How does an antibody grip a surface where exposed hydrophobic side chains sit among lysines, an arginine and loops of polar backbone? It has to cover the greasy parts without leaving the charges and hydrogen-bonding groups stranded. We meet that problem on a NusG-like N-terminal domain-containing protein from Alphaproteobacteria.

Here is the target: MVVSSDTSKWYVVHCHSGFEKKVADAIMDEAKKVELEDFINEVSVPTQAVVEVRRGVRVNSEKKFFPGYVLVKMVMNDDTWHLVRDIPKVSNF

And here is our starting antibody Fv: VH: QVQLVQSGAEVKKPGSSVKVSCKASGYTFTDDNINWVRQAPGQGLEWMGWIDPDDGTAYYNPKFKGRVTITADKSTSTAYMELSSLRSEDTAVYYCARRDFYGGGVYWGQGTTVTVSS VL: DIVMTQSPDSLAVSLGERATINCRSSQSLGGPFAPLSLEWYQQKPGQPPKLLIYKLSNRASGVPDRFSGSGSGTDFTLTISSLQAEDVAVYYCFHLGVDTYTFGGGTKVEIK

Co-folded model of the target and the binder:
Amino acid sequence: MVVSSDTSKWYVVHCHSGFEKKVADAIMDEAKKVELEDFINEVSVPTQAVVEVRRGVRVNSEKKFFPGYVLVKMVMNDDTWHLVRDIPKVSNF
Amino acid sequence: QVQLVQSGAEVKKPGSSVKVSCKASGYTFTDDNINWVRQAPGQGLEWMGWIDPDDGTAYYNPKFKGRVTITADKSTSTAYMELSSLRSEDTAVYYCARRDFYGGGVYWGQGTTVTVSS
Amino acid sequence: DIVMTQSPDSLAVSLGERATINCRSSQSLGGPFAPLSLEWYQQKPGQPPKLLIYKLSNRASGVPDRFSGSGSGTDFTLTISSLQAEDVAVYYCFHLGVDTYTFGGGTKVEIK
């Protein structure tokens, strides 16, 4: 018997560098295909804003890419777990 | 049939830059990343970075310390790798390669020889 | 930053005999629930590399069944069960990482 969670939580999905967007898209596409979209709420490829400030004025802004990370907000159960694990280029969950 | 055709050989002086092109055909250019790999004479393979041609996101091997810039032009289905501040140890064959998302396929360009000499 | 170490640097094997190439990673590759990120490439002089094995043990399209990959944790092996003349090449292991990608140093295979 698999213990499941009734609430959505954020999980970190590791994938091979360079496939983050494709993995994220594939998770959502597969969820729709197998009718799990109610249990997989959000998928995000994390970035970090890096801002350079000189003399109190913002002079530079860029997005830092975080390779190999995909964040998934979902209800954890057997079906959602297998959906994510079976996505191409997912290396760990 | 996937093809990656690279630009011709280059001879460069130390301190200059080189820009190698990789023209893709036989697939939708924005579907898969392009990787750059180099190989110095008699040496092993060294991964330089990848680019997602869809949005221009690139990621680099930190060993190159910001000397490498990888770009893509959707309108010509061409990826570029530029290496600046060239040194003699940058003499190598430079390859582009495309990696499939769903399968295990990896498709290579023919290689571009870059020679850095004074 | 994973280092891939191959051994031996070169290997001489008689036609029809088994060739065994080892690759060791500085950290364990993949978890118990994820596909391994190890690949093997063949490269002949003047040619680009050719993918032989992906996901540890899957042969790429058109690769003869005499090529096999195995291993776990930090230790991986490419085996050529019966060496043929066309198998003379340099072989590289490769880690398709979550951060960076890394080649091993290569193993040259020759006919004895």

Numbering runs sequentially along each chain. Every structure and binding effect here, however believable, is computed rather than measured.

We begin with VH D31W/W50L and VL A34E. VH D31 hydrogen-bonds through backbone to target K22, VH W50 bonds to S17 and lies against G18 and F65, and VL A34 touches S91. The design ranks about the same, so we keep the start. The tryptophan only grazes K22, the leucine holds just G18, and the glutamate still touches S91. New bonds from VH N33 and D52 to K22 may offset the losses.

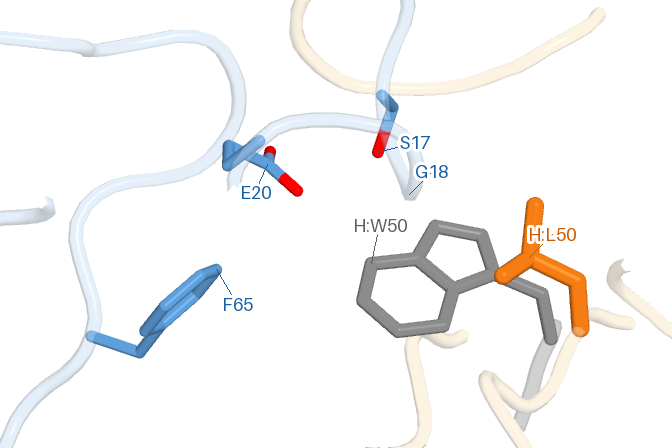
VH W50L near target S17, G18, E20 and F65, with the old side chain gray, the new one orange and target residues blue. Dashes in these pictures mark polar contacts in a single prediction; the text goes by what most predictions agree on, which may be fewer bonds.

Next comes VL P32D/Y101F. The proline has no steady contact, while the tyrosine rests on target S17 and bonds to its backbone. This design is superior by the score and becomes the running best. The phenylalanine stays on S17 without the bond, the aspartate finds no steady partner, and VL V98 gains target H14. These contacts don't really explain the gain.

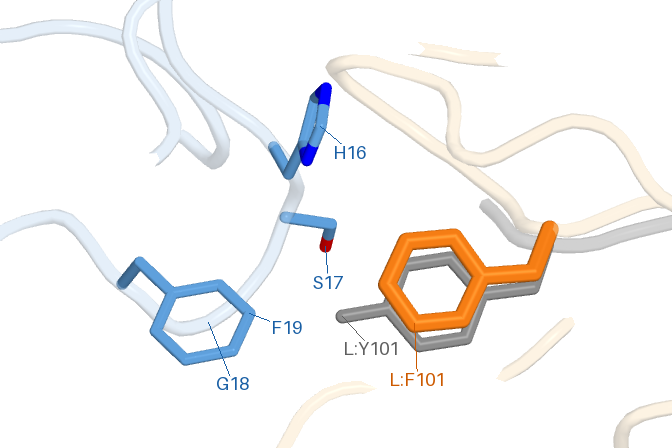
VL Y101F beside target H16, S17, G18 and F19.

Now take VH D52I/D100T/F101L. D52 forms a salt bridge with target K21, and D100 and F101 make backbone hydrogen bonds to K89. The F101 ring also nestles among target F19, K22, V23, A26, P88 and K89. The design ranks far worse, with no reliable pose. Leucine may fill that hydrophobic hollow poorly, but the other mutations could be responsible too.

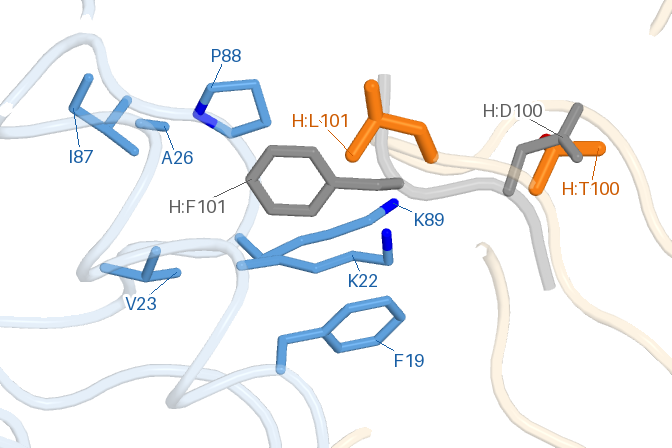
VH F101L/D100T laid onto the earlier pose, near target F19, V23, P88 and K89.

In VL V98I/F101Y, the valine touches target H14 and pairs backbones with G68, and the phenylalanine rests on S17. The modelled interaction is essentially unchanged, and the running best stands. Isoleucine adds target C15 and tyrosine recovers its bond to S17, so that hydroxyl seems to matter little here.

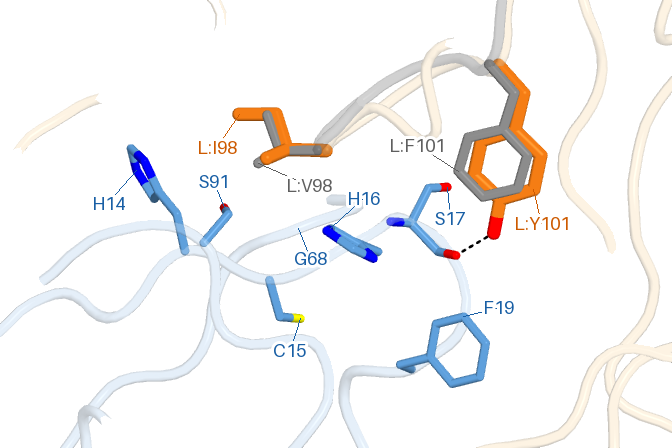
VL V98I/F101Y near target H14, C15, S17 and G68.

Consider VH G104S with VL F33K. The glycine has no steady contact, and the phenylalanine lies across target R85 and the stretch from V90 to F93. The modelled interaction gets stronger, and we carry both forward. The lysine touches R85 and S91 and bonds to the R85 backbone, while the serine stays out of contact. VL D32 now forms a salt bridge with R85, and VL S37 bonds to target H16. This edge may suit polar partners, though neither mutation is tested alone.

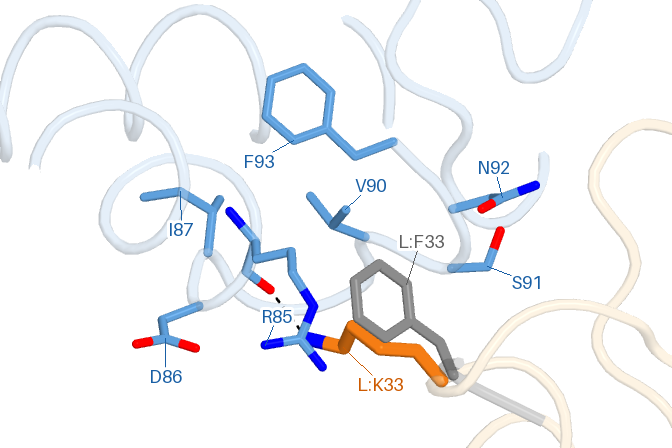
VL F33K near target R85, V90, S91, N92 and F93.

Our next design combines VH D100E with VL D99E/F101Y. The aspartates make backbone hydrogen bonds to target K89 and S17, respectively, with VL D99 also touching P67 and VL F101 touching S17. The ranking holds level, so we keep none of them. Both glutamates preserve those contacts, and the tyrosine bonds to S17 again. Backbone bonds plausibly care little about one extra methylene.

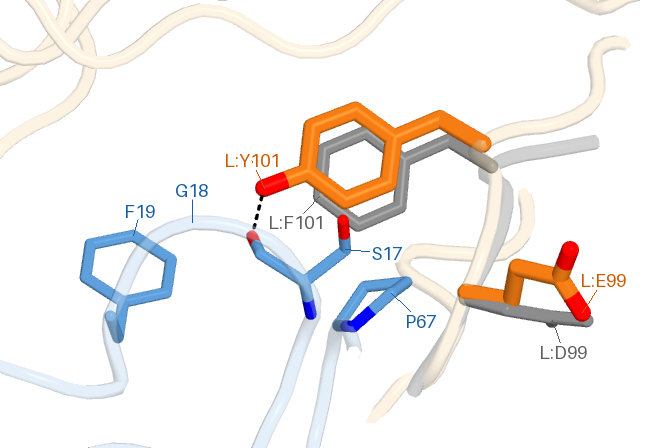
VL D99E/F101Y near target S17, G18, F19 and P67.

Then we have VH R99G with VL K33F/V98I. The arginine leans on target F19, the lysine bonds to R85, and the valine meets H14 and G68. The result is far inferior by the score. Isoleucine keeps its contacts, but glycine leaves F19 and phenylalanine merely brushes W81 and R85. The VL D32 salt bridge and the VH F101 bond to K89 disappear. Since V98I was tolerated earlier, the other two are likelier causes.

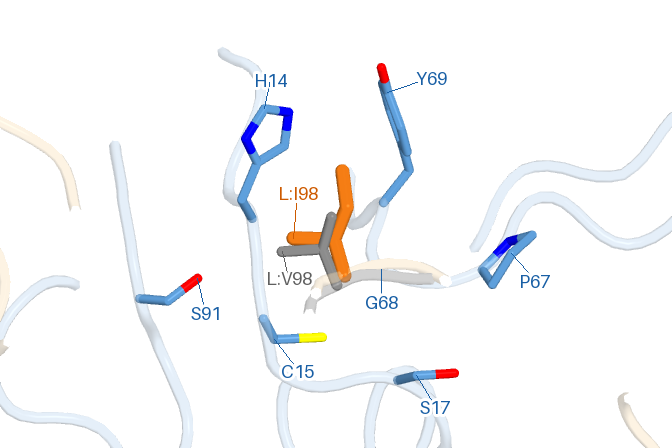
VL V98I near target H14, C15, P67 and G68.

What about VH D55W/G103E? D55 has a salt bridge with target K21, and G103 a backbone bond to K89. The modelled interaction gets much weaker. The tryptophan only skims K21 and T47, and the glutamate scarcely reaches K89. Losing both polar links probably hurts, and placing an acid near a lysine does not ensure that they pair.

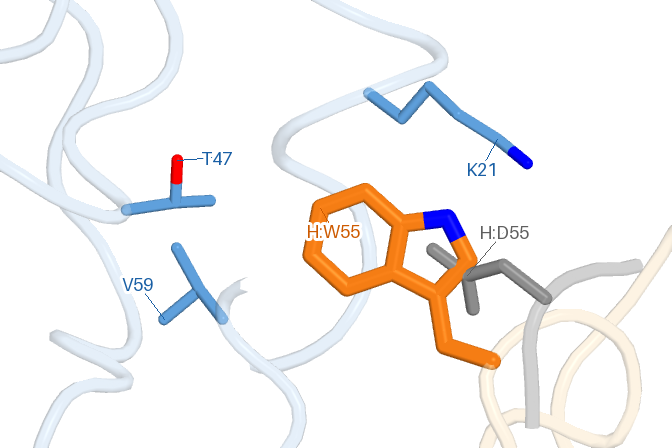
VH D55W near target K21, T47 and V59.

We turn to VH N33T/F101D with VL D99G. VH N33 bonds to the backbone of target G18, VH F101 fills its hollow, and VL D99 meets S17 and P67. This ranks far worse, and no trustworthy pose emerges. Burying a carboxylate among hydrophobic residues should be costly, although the other two positions also held hydrogen bonds.

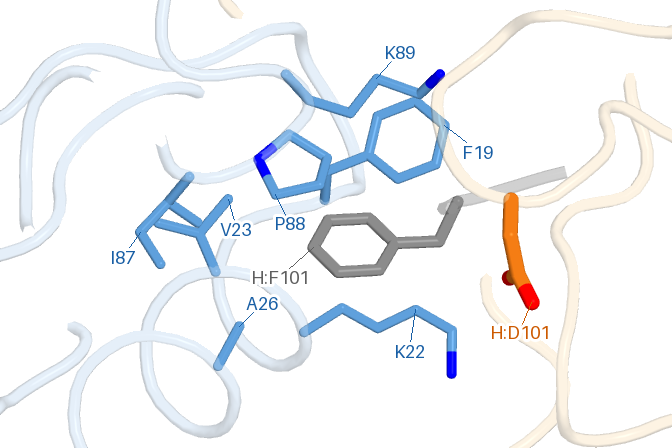
VH F101D laid onto the earlier pose, near target F19, V23, A26 and P88.

Now comes VH W50S/D100E with VL F101Y. The tryptophan covers target S17, G18 and F65 and bonds to S17, the aspartate has its backbone bond to K89, and the phenylalanine sits on S17. The design ranks better, and all three join the running best. Serine hardly touches G18, glutamate keeps the K89 bond, and tyrosine contacts H16 and bonds to S17. Nearby, VH N33 reaches target F19, VH D52 switches from K21 to K22, and VH D55 loses its salt bridge. Removing bulk may let the loops resettle, but nothing isolates W50S.

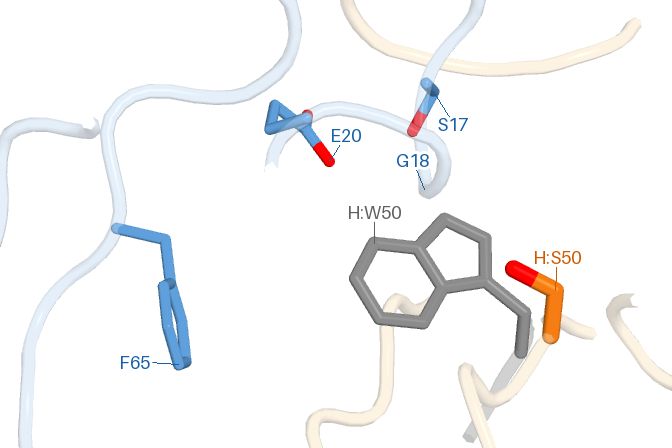
VH W50S near target S17, G18, E20 and F65.

With VH R99Y/F101H, we change the arginine against target F19 and the ring in the adjoining hollow. By the score this is greatly inferior, and the model cannot place the antibody with confidence. Histidine may be too polar for the hollow, or tyrosine may crowd it.

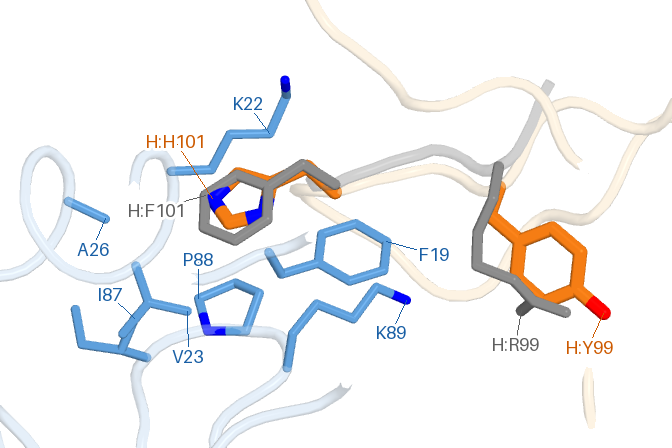
VH F101H/R99Y near target F19, K22, V23, P88 and K89.

In VL D99E/T100F, the aspartate has a backbone bond to target S17, which the threonine just grazes. The ranking is much the same, and the running best stays. Glutamate keeps the bond and phenylalanine also just grazes S17, so the added ring apparently finds little to cover.

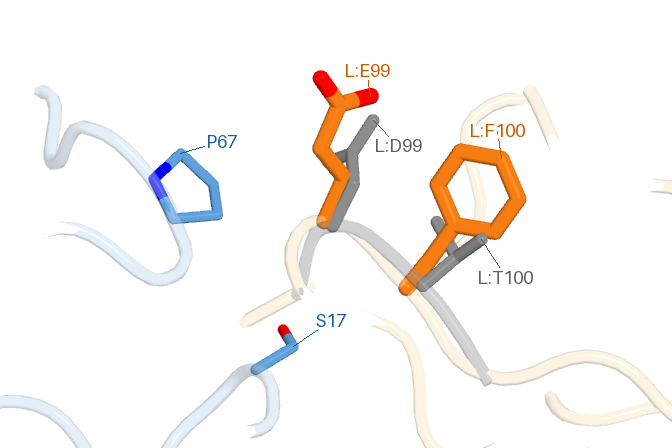
VL D99E/T100F near target S17 and P67.

Next is VH Y102V/G103K, where the tyrosine lies on target P88 and the glycine makes its backbone bond to K89. The modelled interaction holds steady, and neither is adopted. Valine only brushes P88 and K89, while lysine preserves the bond. The aromatic ring at VH 102 looks dispensable.

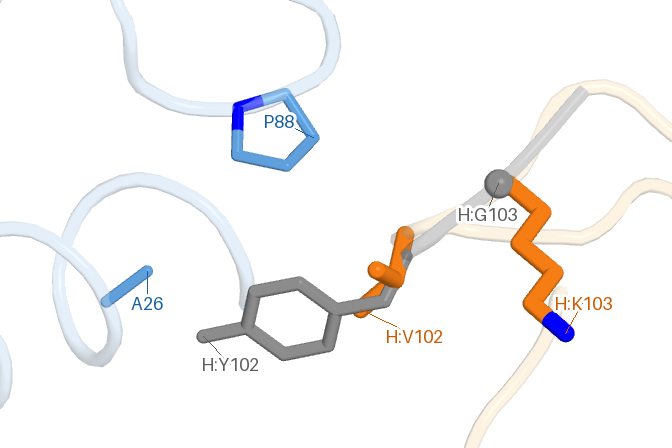
VH Y102V/G103K near target A26 and P88.

The same VH residues, on target P88 and K89, change in Y102F/G103L, together with VL Y101N, whose tyrosine contacts H16 and S17. Here the modelled interaction is far weaker. Both VH replacements keep their contacts, but the asparagine has no steady partner, and VL S37 no longer packs against H16. That points tentatively to the lost ring at VL 101.

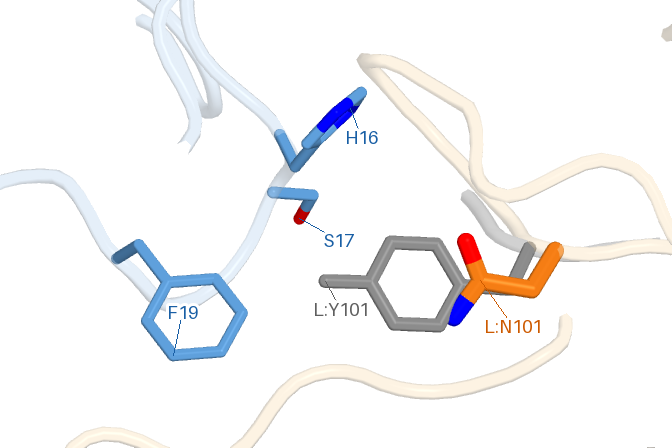
VL Y101N near target H16, S17 and F19.

Take VH N33S/E100D. The asparagine bonds to the target G18 backbone and touches F19, and the glutamate has the backbone bond to K89. This design ranks much worse. Aspartate keeps that bond, while serine keeps F19 but loses G18, and VL contacts with target H14 and H16 drop away. Aspartate served in earlier running bests, so I suspect serine is too short.

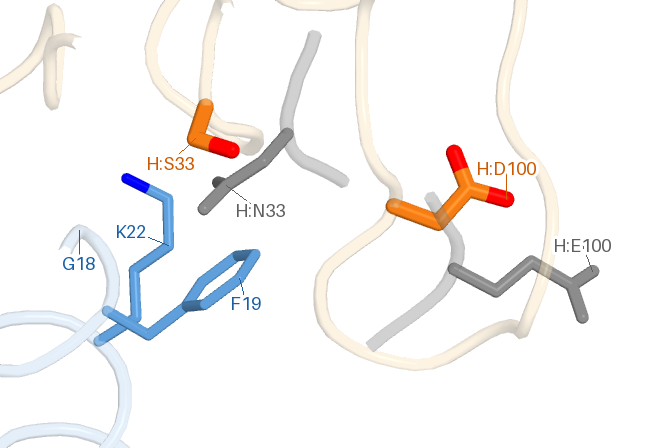
VH N33S/E100D near target G18, F19 and K22.

In VH S50W/T57G, the serine scarcely meets target G18 and the threonine rests on F65. The outcome is markedly inferior by the score. Tryptophan regains S17 and G18, but glycine leaves F65. VH N33 loses F19, and the K21 salt bridge passes from VH D54 to D55. Either renewed crowding or the missing threonine could explain the drop.

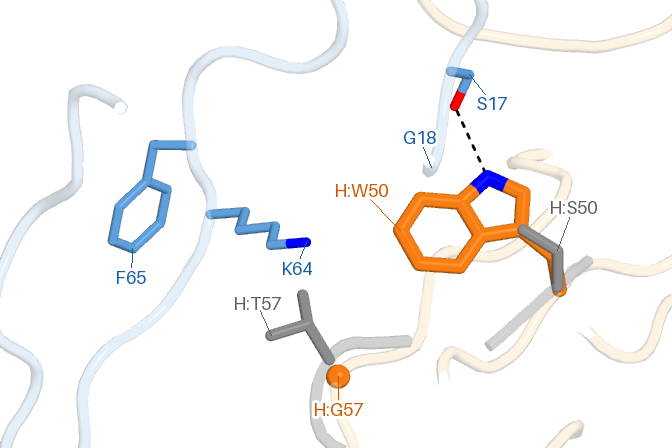
VH S50W/T57G near target S17, G18, K64 and F65.

We also try VH F101L with VL G97R. The phenylalanine occupies the hollow by target F19, and the glycine pairs backbones with S17. The design ranks far worse and yields no dependable pose. Leucine may underfill the hollow, and arginine may not fit so close to the target backbone.

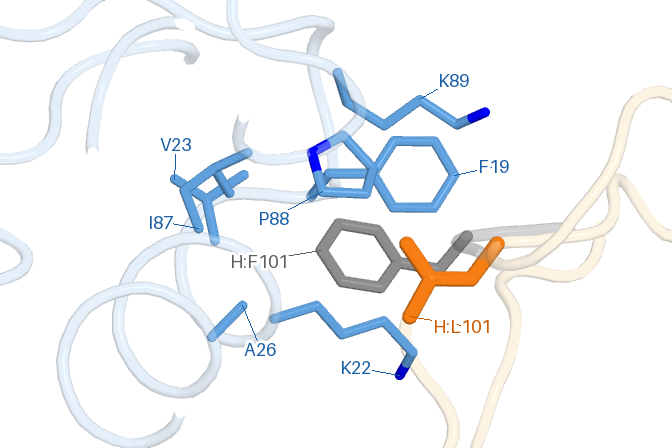
VH F101L laid onto the earlier pose, near target F19, V23, A26 and P88.

The overall best therefore carries VH W50S/D100E/G104S and VL P32D/F33K, with VL Y101 restored. It ranks far better than the start, and its predicted interface is confident.

Here is its sequence: VH: QVQLVQSGAEVKKPGSSVKVSCKASGYTFTDDNINWVRQAPGQGLEWMGSIDPDDGTAYYNPKFKGRVTITADKSTSTAYMELSSLRSEDTAVYYCARREFYGSGVYWGQGTTVTVSS VL: DIVMTQSPDSLAVSLGERATINCRSSQSLGGDKAPLSLEWYQQKPGQPPKLLIYKLSNRASGVPDRFSGSGSGTDFTLTISSLQAEDVAVYYCFHLGVDTYTFGGGTKVEIK

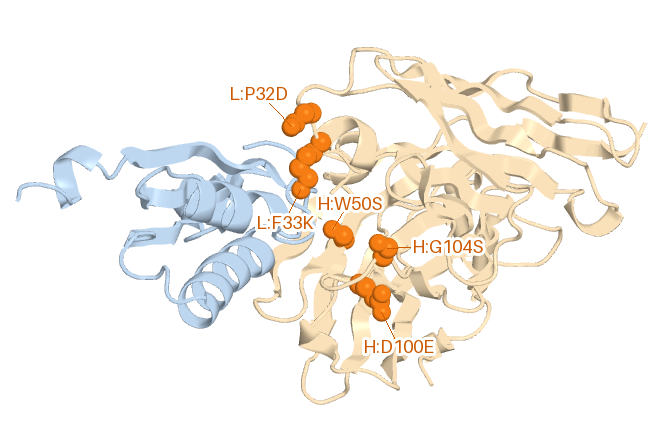
The whole final complex, with the target pale blue, the binder pale orange and side chains that differ from the start as orange spheres.

So what does this target want? The predictions favor phenylalanine at VH 101, in the hollow around target F19, V23, A26 and P88, with VH R99 alongside. Every design replacing either fares far worse, though always with other mutations. Along the target loop from H16 to G18, they favor asparagine at VH 33, glycine at VL 97 and an aromatic ring at VL 101. The best design also has a small residue at VH 50, with VH T57 on target F65.

Around the rim, they favor acids at VH 52 and 54 for target K22 and K21, and aspartate and lysine at VL 32 and 33 near target R85. There is room for conservative swaps at VH 100, VL 98 and VL 99, which make backbone hydrogen bonds. The predictions argue against smaller or polar residues in the hollow, shortening VH N33, and trading the rim's polar contacts for aromatic bulk.